User: The target is PF1875, a putative type 4B encapsulin shell protein from Pyrococcus furiosus.

Target sequence: MENNNIMSQVKEIIEAAIKELEDDGFEPDIILAGPIFIRYLPEDVRLKVYEIEELGSDAIIADSKYLGQIKKAAKRISIDPLLQEKEWEKIIEEIPTQE

Starting minibinder: NSPRLIEVYMLTAALLALYDRFLDKVARFPRRYRRLIERRASEGEIEEHFRKFEGDFEEFVRNMASLTRKIMKVIGGDPGLMREFLRRVRDYFQ

The predicted pose of the binder on its target:
């Protein structure tokens, strides 16, 4: 259940990144992704997947024709904010409030 | 267009993304430290925050070194591929 929720959020993030790139005139066709990101990658993603170990929780959606213009032709995304925010909220809740 | 050049481009994109990711962590560290102080977190909880950042820095260093080695291996002493790699890095920071 929790993996399905994260996968659904990852799908939304991917679709938003694709739309942003398409709005800028690009045709994204690849995703460079770390192994942690890949664990949550929806099966119906139509991008060609390249695993890059060092990316960990991160991924880069890009138009392969414009890899030389990576600032414009690619979007960096991550599942780290989803995981960190949840972990951080647990830490904060365990600290006694003295106010 | 060559397979090696495409691989250099992809690994370079990953290298630059890791750099930006670490900069985001550097920016967030003092904000999260301030929140811990405001909530009067224990010394042990503050130490854990620092320890986590130390781990993030060590991971960043390892991953940057590992990617750089992979890039240099793909370049394999080819001066054209080296020139394209350096150009991509330069252009990214303009």
């Amino acid at each position: 259940m929790e993996n399905n929720n994260i996968m659904s959020q990852v799908k939304e993030i991917i679709e938003a990144a694709i739309k942003e790139l398409e709005d800028d005139g690009f045709e994204p066709d690849i995703i460079l992704a770390g192994p942690i990101f890949i664990r949550y990658l929806p099966e119906d993603v139509r991008l060609k997947v390249y695993e890059i170990e060092e990316l960990g929780s991160d991924a880069i959606i890009a138009d392969s024709k414009y890899l030389g213009q990576i600032k414009k032709a690619a979007k960096r995304i991550s599942i780290d904010p989803l995981l960190q925010e949840k972990e951080w909220e647990k830490i904060i809740e365990e600290i006694p409030t003295q106010e | 267009n060559s397979p090696r050049l495409i691989e250099v481009y992809m690994l370079t994109a990953a290298l630059l993304a890791l750099y930006d990711r670490f900069l985001d962590k550097v920016a967030r560290f003092p904000r999260r430290y301030r929140r811990l102080i405001e909530r009067r977190a224990s010394e042990g909880e503050i130490e854990e925050h620092f320890r986590k950042f130390e781990g993030d820095f060590e991971e960043f260093v390892r991953n940057m070194a590992s990617l750089t080695r992979k890039i240099m291996k793909v370049i394999g002493g080819d001066p054209g591929l080296m020139r394209e790699f350096l150009r991509r890095v330069r252009d990214y920071f303009q």

Where does the binder sit?

Expert: Its first helix lies across a hydrophobic patch that includes target Leu32, Ile52, Leu55, Ile60 and Ile70, then passes Asp58 and Arg76 to reach Trp88. Its second helix meets target Glu54, and its third meets target Gly68, Ile70 and Lys71. All structures and binding effects here are computed, not measured.

User: What does Arg40Gly do in the binder's loop?

Expert: It ranks about level with the start, which remains the baseline, the best design so far. Arginine only grazes target Gln98 and glycine only grazes target Ile95, so there seems little to lose.

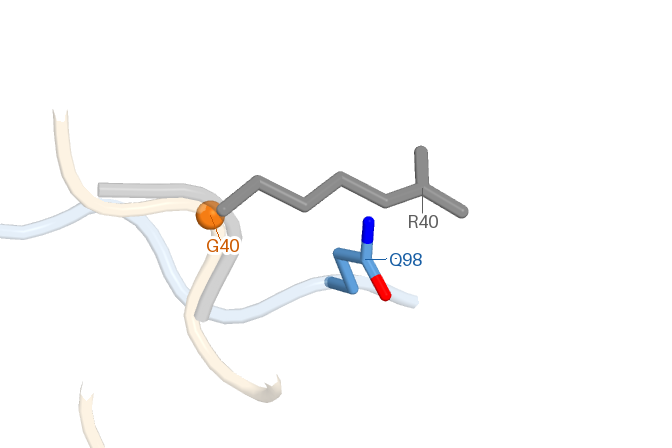
Arg40Gly near target Gln98, with the old side chain gray, the new residue orange and the target blue. In every panel, a dashed line is a polar contact in that particular model; only those that persist from model to model count as bonds in the text.

User: What about Ala14Phe with Leu36Ile, in the first helix?

Expert: The pair is predicted to be very harmful and is dropped. Ala14 nestles against target Ile52 and Leu55, and Leu36 against target Trp88. The variant cannot be placed reliably, so its contacts are unknown. Crowding by phenylalanine is plausible, but neither edit is tested alone.

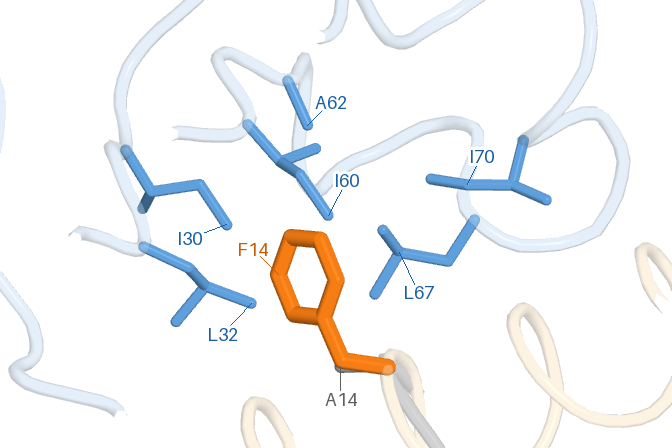
Ala14Phe, with the old binder overlaid on the new pose, near target Leu32, Ile60 and Ile70.

User: And Met10Phe with Arg32Trp, in the same helix?

Expert: Predicted affinity is about the same, so the baseline stays. Phe10 keeps methionine's contacts with target Leu32 and Tyr50, adding Ile30 and Leu67. Trp32 stays against target Trp88 and trades a hydrogen bond to Gln84 for contact with Glu89 and Ile92. Losses elsewhere, including binder Arg21's salt bridge to target Asp58, may offset the added packing.

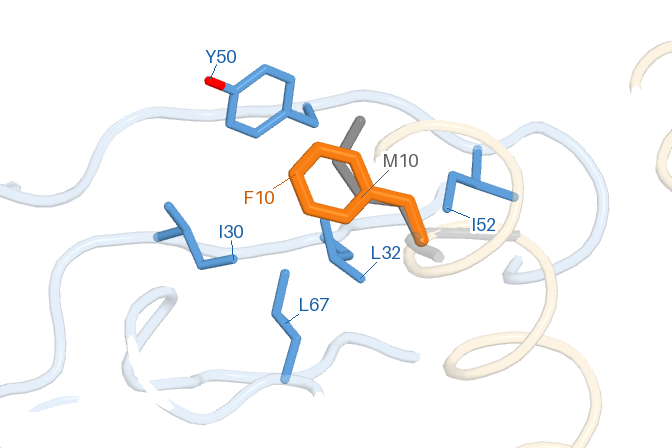
Met10Phe among target Ile30, Leu32, Tyr50 and Leu67.

User: How does Arg35Thr fare?

Expert: It ranks slightly higher and becomes the baseline. Both side chains rest on target Trp88 from late in the first helix. Binder Arg21 gains contact with target Asp80 while binder Arg39 loses target Ile92, which leaves the small gain without a clear explanation.

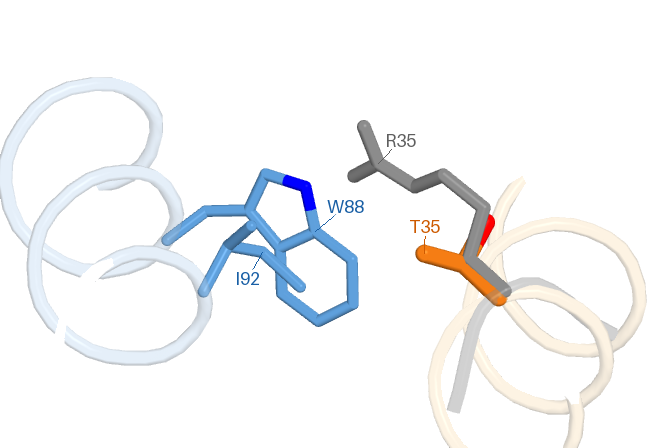
Arg35Thr beside target Trp88 and Ile92.

User: What happens with Arg21Ser, midway along that helix?

Expert: This edit is predicted to boost binding and is carried forward. Arginine forms salt bridges with target Asp58 and Asp80, but sits close to the likewise positive target Arg76. Serine hydrogen-bonds to Asp58, and binder Arg28 takes up a bridge to Asp80. The small neutral side chain probably relieves repulsion while both acids keep a partner.

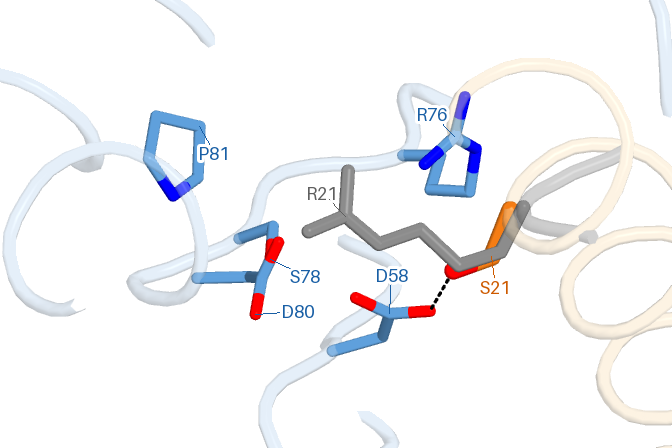
Arg21Ser near target Asp58, Arg76 and Asp80.

User: What about Glu45Phe and Lys70Tyr, in the second helix?

Expert: Together they leave the ranking essentially unchanged, and neither is kept. Glu45 hardly reaches target Ile95, whereas phenylalanine lies against Ile91, Glu94 and Ile95. Tyrosine gives up lysine's salt bridge to target Glu54 and finds no stable partner. Gain and loss may cancel.

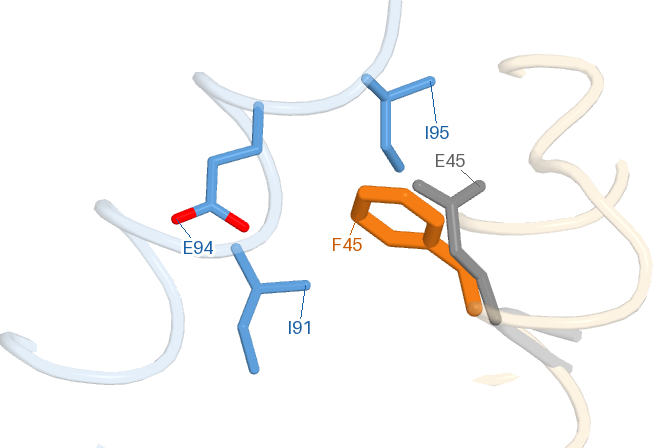
Glu45Phe beside target Ile91, Glu94 and Ile95.

User: And Thr35Ile?

Expert: It is predicted to be harmless but no better, so threonine stays. Both branched side chains touch target Trp88, suggesting that extra hydrophobicity buys little here.

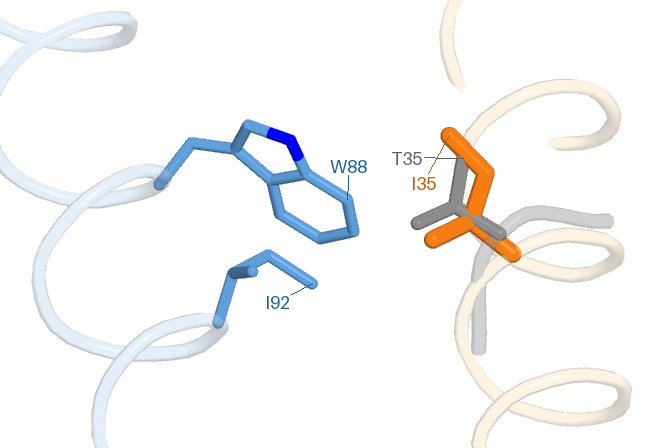
Thr35Ile beside target Trp88 and Ile92.

User: How does the step with Lys25His and Arg88Gln go?

Expert: Predicted affinity hardly moves, and the baseline holds. Either residue at binder position 25 only brushes target Asp80. In the third helix, Arg88 hydrogen-bonds to the backbone of target Gly68, while glutamine bonds to that of Leu67 and touches Ile70, apparently an even exchange.

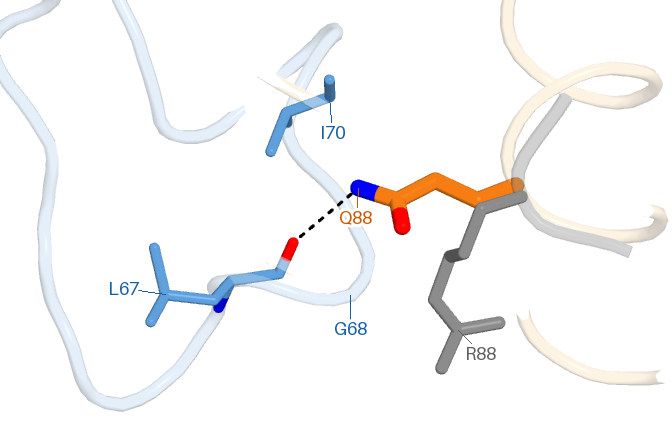
Arg88Gln near target Leu67, Gly68 and Ile70.

User: What does Tyr9Gln do, early in the first helix?

Expert: It ranks about the same and is not adopted. Tyrosine covers target Leu67 and Gly68, while glutamine retains only Leu67, so the ring appears dispensable.

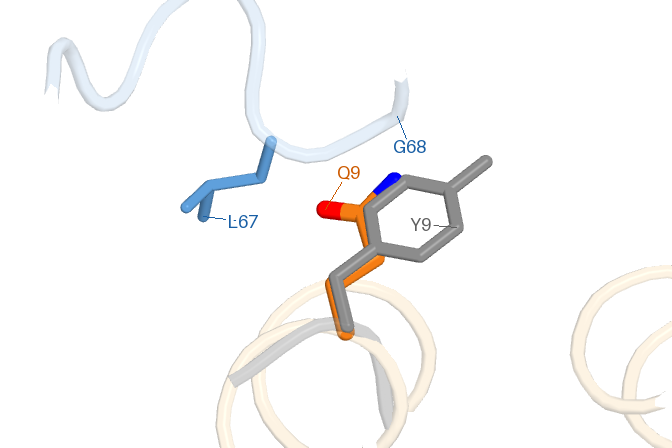
Tyr9Gln beside target Leu67 and Gly68.

User: And Leu67Arg, in the binder's second helix?

Expert: Predicted affinity is far lower, so leucine stays. Leucine leans on target Glu54, and arginine keeps that contact and adds a salt bridge. Binder Tyr92 loses target Ile70, but the contacts do not readily explain so large a drop. Perhaps leucine supports packing between the binder's helices, where a charge would be costly to bury.

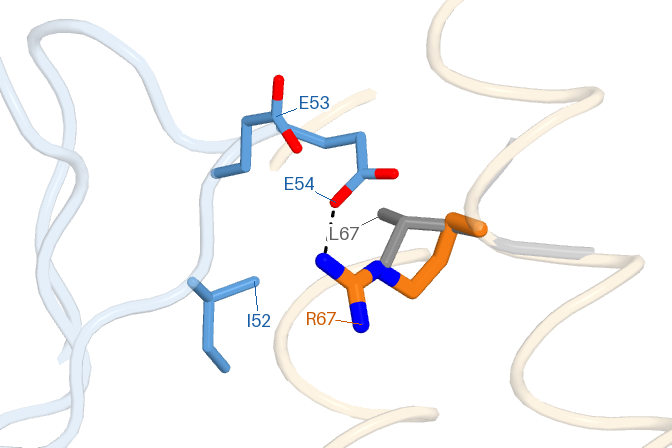
Leu67Arg near target Ile52, Glu53 and Glu54.

User: What about Ala14Met?

Expert: It is predicted to diminish binding and is discarded. Methionine keeps alanine's contacts with target Ile52 and Leu55 and reaches Leu32 and Ile60. However, binder Met10 loses target Tyr50, and binder Lys70 no longer packs against target Glu54. Bulk here may keep the helix from seating closely, which would also fit the step containing Ala14Phe.

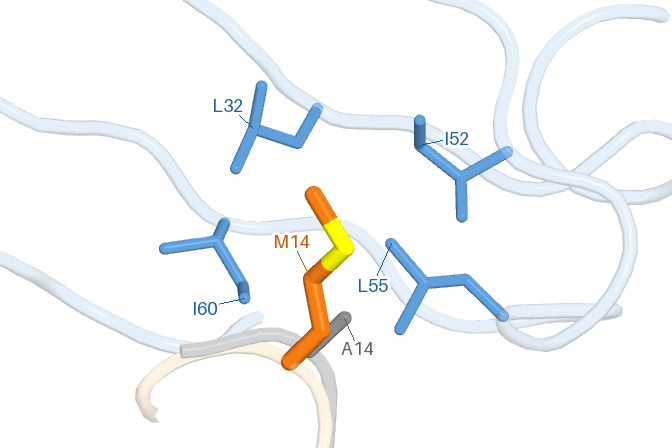
Ala14Met among target Leu32, Ile52, Leu55 and Ile60.

User: How does Arg32His compare?

Expert: It ranks alongside the baseline, which stands. Histidine lies against target Trp88 as arginine does, and tryptophan did too, so this contact seems to accept varied side chains.

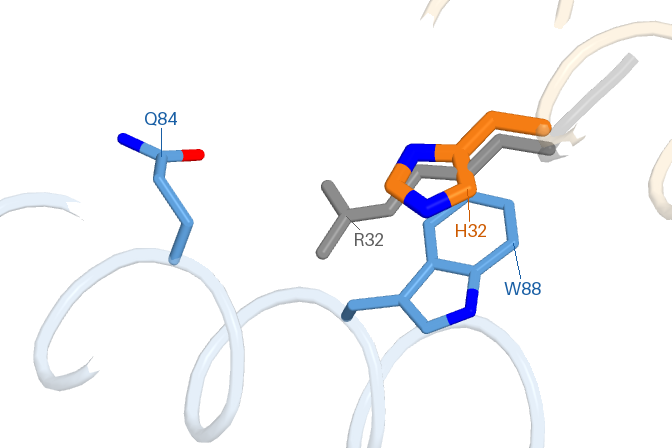
Arg32His near target Gln84 and Trp88.

User: And Arg40Ser?

Expert: The edit is predicted to be harmless, with no gain to carry forward. In this baseline arginine touches target Gln98, while serine has no lasting contact, suggesting that this loop interaction matters little.

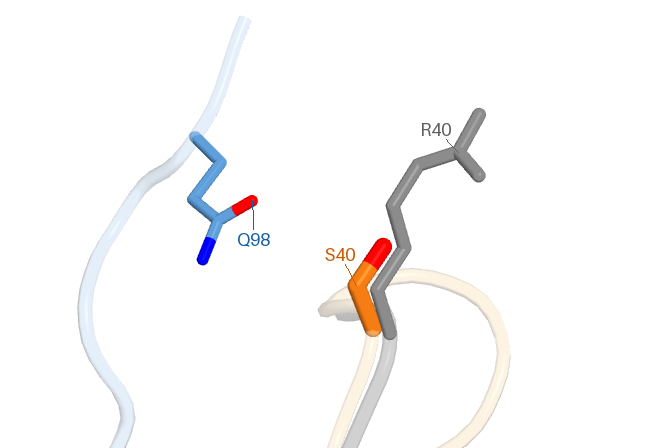
Arg40Ser near target Gln98.

User: What comes of Leu11Met with Asn63Arg?

Expert: This step ranks slightly lower and is set aside. In the first helix, methionine loses leucine's faint contact with target Ile52. In the second, arginine sits against target Glu54 as asparagine does. Contacts shift both ways elsewhere, and the dip cannot be assigned to either edit.

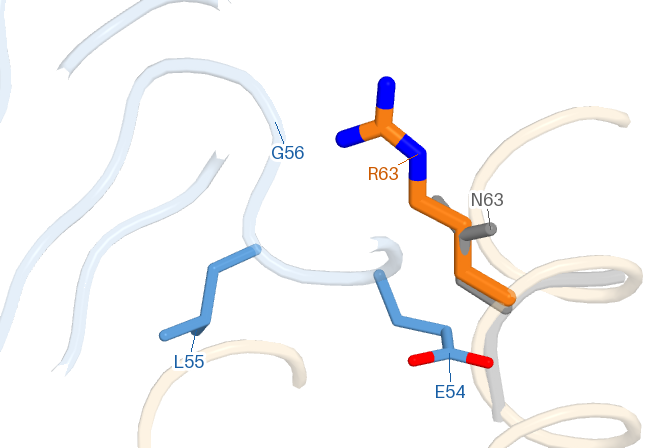
Asn63Arg beside target Glu54, Leu55 and Gly56.

User: What does Met10Lys do?

Expert: Predicted affinity is roughly unchanged, and methionine stays. Both residues contact target Leu32 and Tyr50. Lysine's long hydrocarbon stem probably stands in for methionine, with its charge pointing toward water.

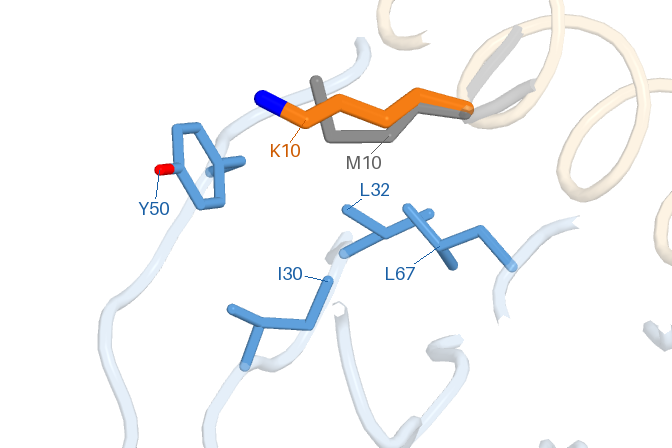
Met10Lys near target Leu32 and Tyr50.

User: And Ile6Phe with Leu18Val, in the first helix?

Expert: The pair is predicted to be helpful and becomes the baseline. Ile6 only skims target Leu67, whereas phenylalanine spreads over Ile30, Tyr50, Ser64 and Leu67, a largely hydrophobic surface suited to a ring. Val18 settles against target Glu54, which leucine scarcely reaches, and binder Thr12 and Leu16 gain target Ile70. The ring is a plausible contributor, but the edits' effects cannot be separated.

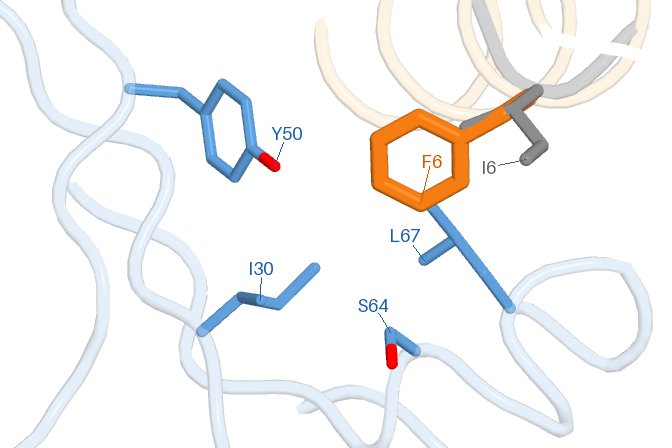
Ile6Phe among target Ile30, Tyr50, Ser64 and Leu67.

User: What does Arg40Gly do on this baseline?

Expert: It again ranks about the same and is not kept. Arginine's contact with target Gln98 gives way to a glancing one with target Ile95, consistent with a peripheral position.

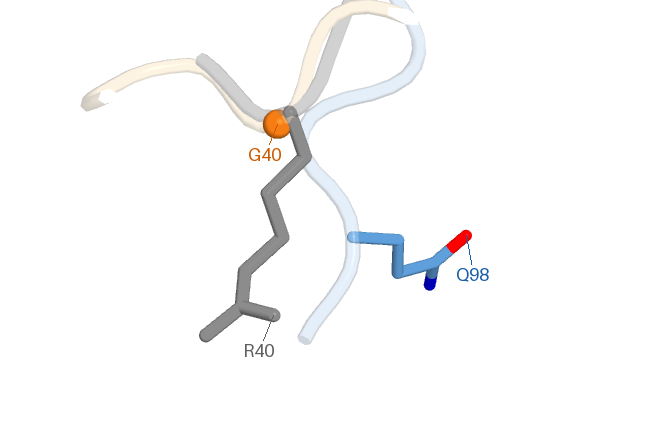
Arg40Gly near target Gln98.

User: Which design is best overall, and what does this target want?

Expert: The best carries Ile6Phe, Leu18Val, Arg21Ser and Arg35Thr. It ranks far higher than the start, and its interface is confidently predicted.

Final sequence: NSPRLFEVYMLTAALLAVYDSFLDKVARFPRRYRTLIERRASEGEIEEHFRKFEGDFEEFVRNMASLTRKIMKVIGGDPGLMREFLRRVRDYFQ

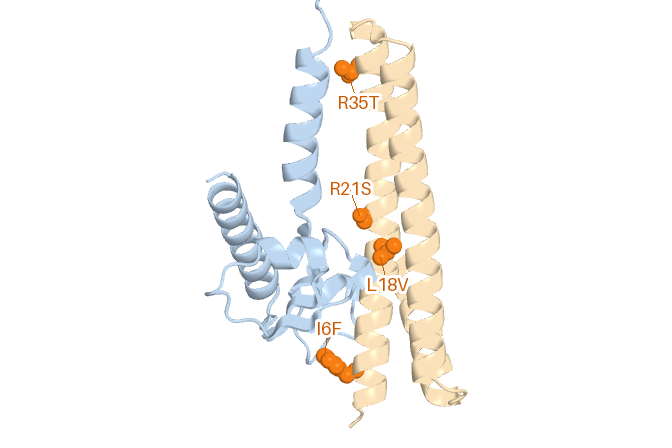
The final complex, with the target pale blue, the binder pale orange and side chains that differ from the start as orange spheres.

The predictions favor a first helix that fits closely over the target's hydrophobic patch, with binder Ala13, Ala14 and Ala17 at the center, a long or aromatic side chain at position 10, and Phe6 paired with Val18. Beside the target's mixed charges, they favor small, polar Ser21 facing target Asp58, with binder Asp24 and Arg28 bridging to target Arg76 and Asp80, respectively.

Binder positions 32, 35 and 36 cover target Trp88, binder Asn63, Ser66, Leu67 and Lys70 surround target Glu54, and binder Tyr92 meets target Ile70 and Lys71. Binder positions 9, 10, 32, 35 and 40 appear tolerant of change. The predictions argue against bulk at binder position 14 and arginine at 21 or 67, even when those side chains offer extra packing or a salt bridge.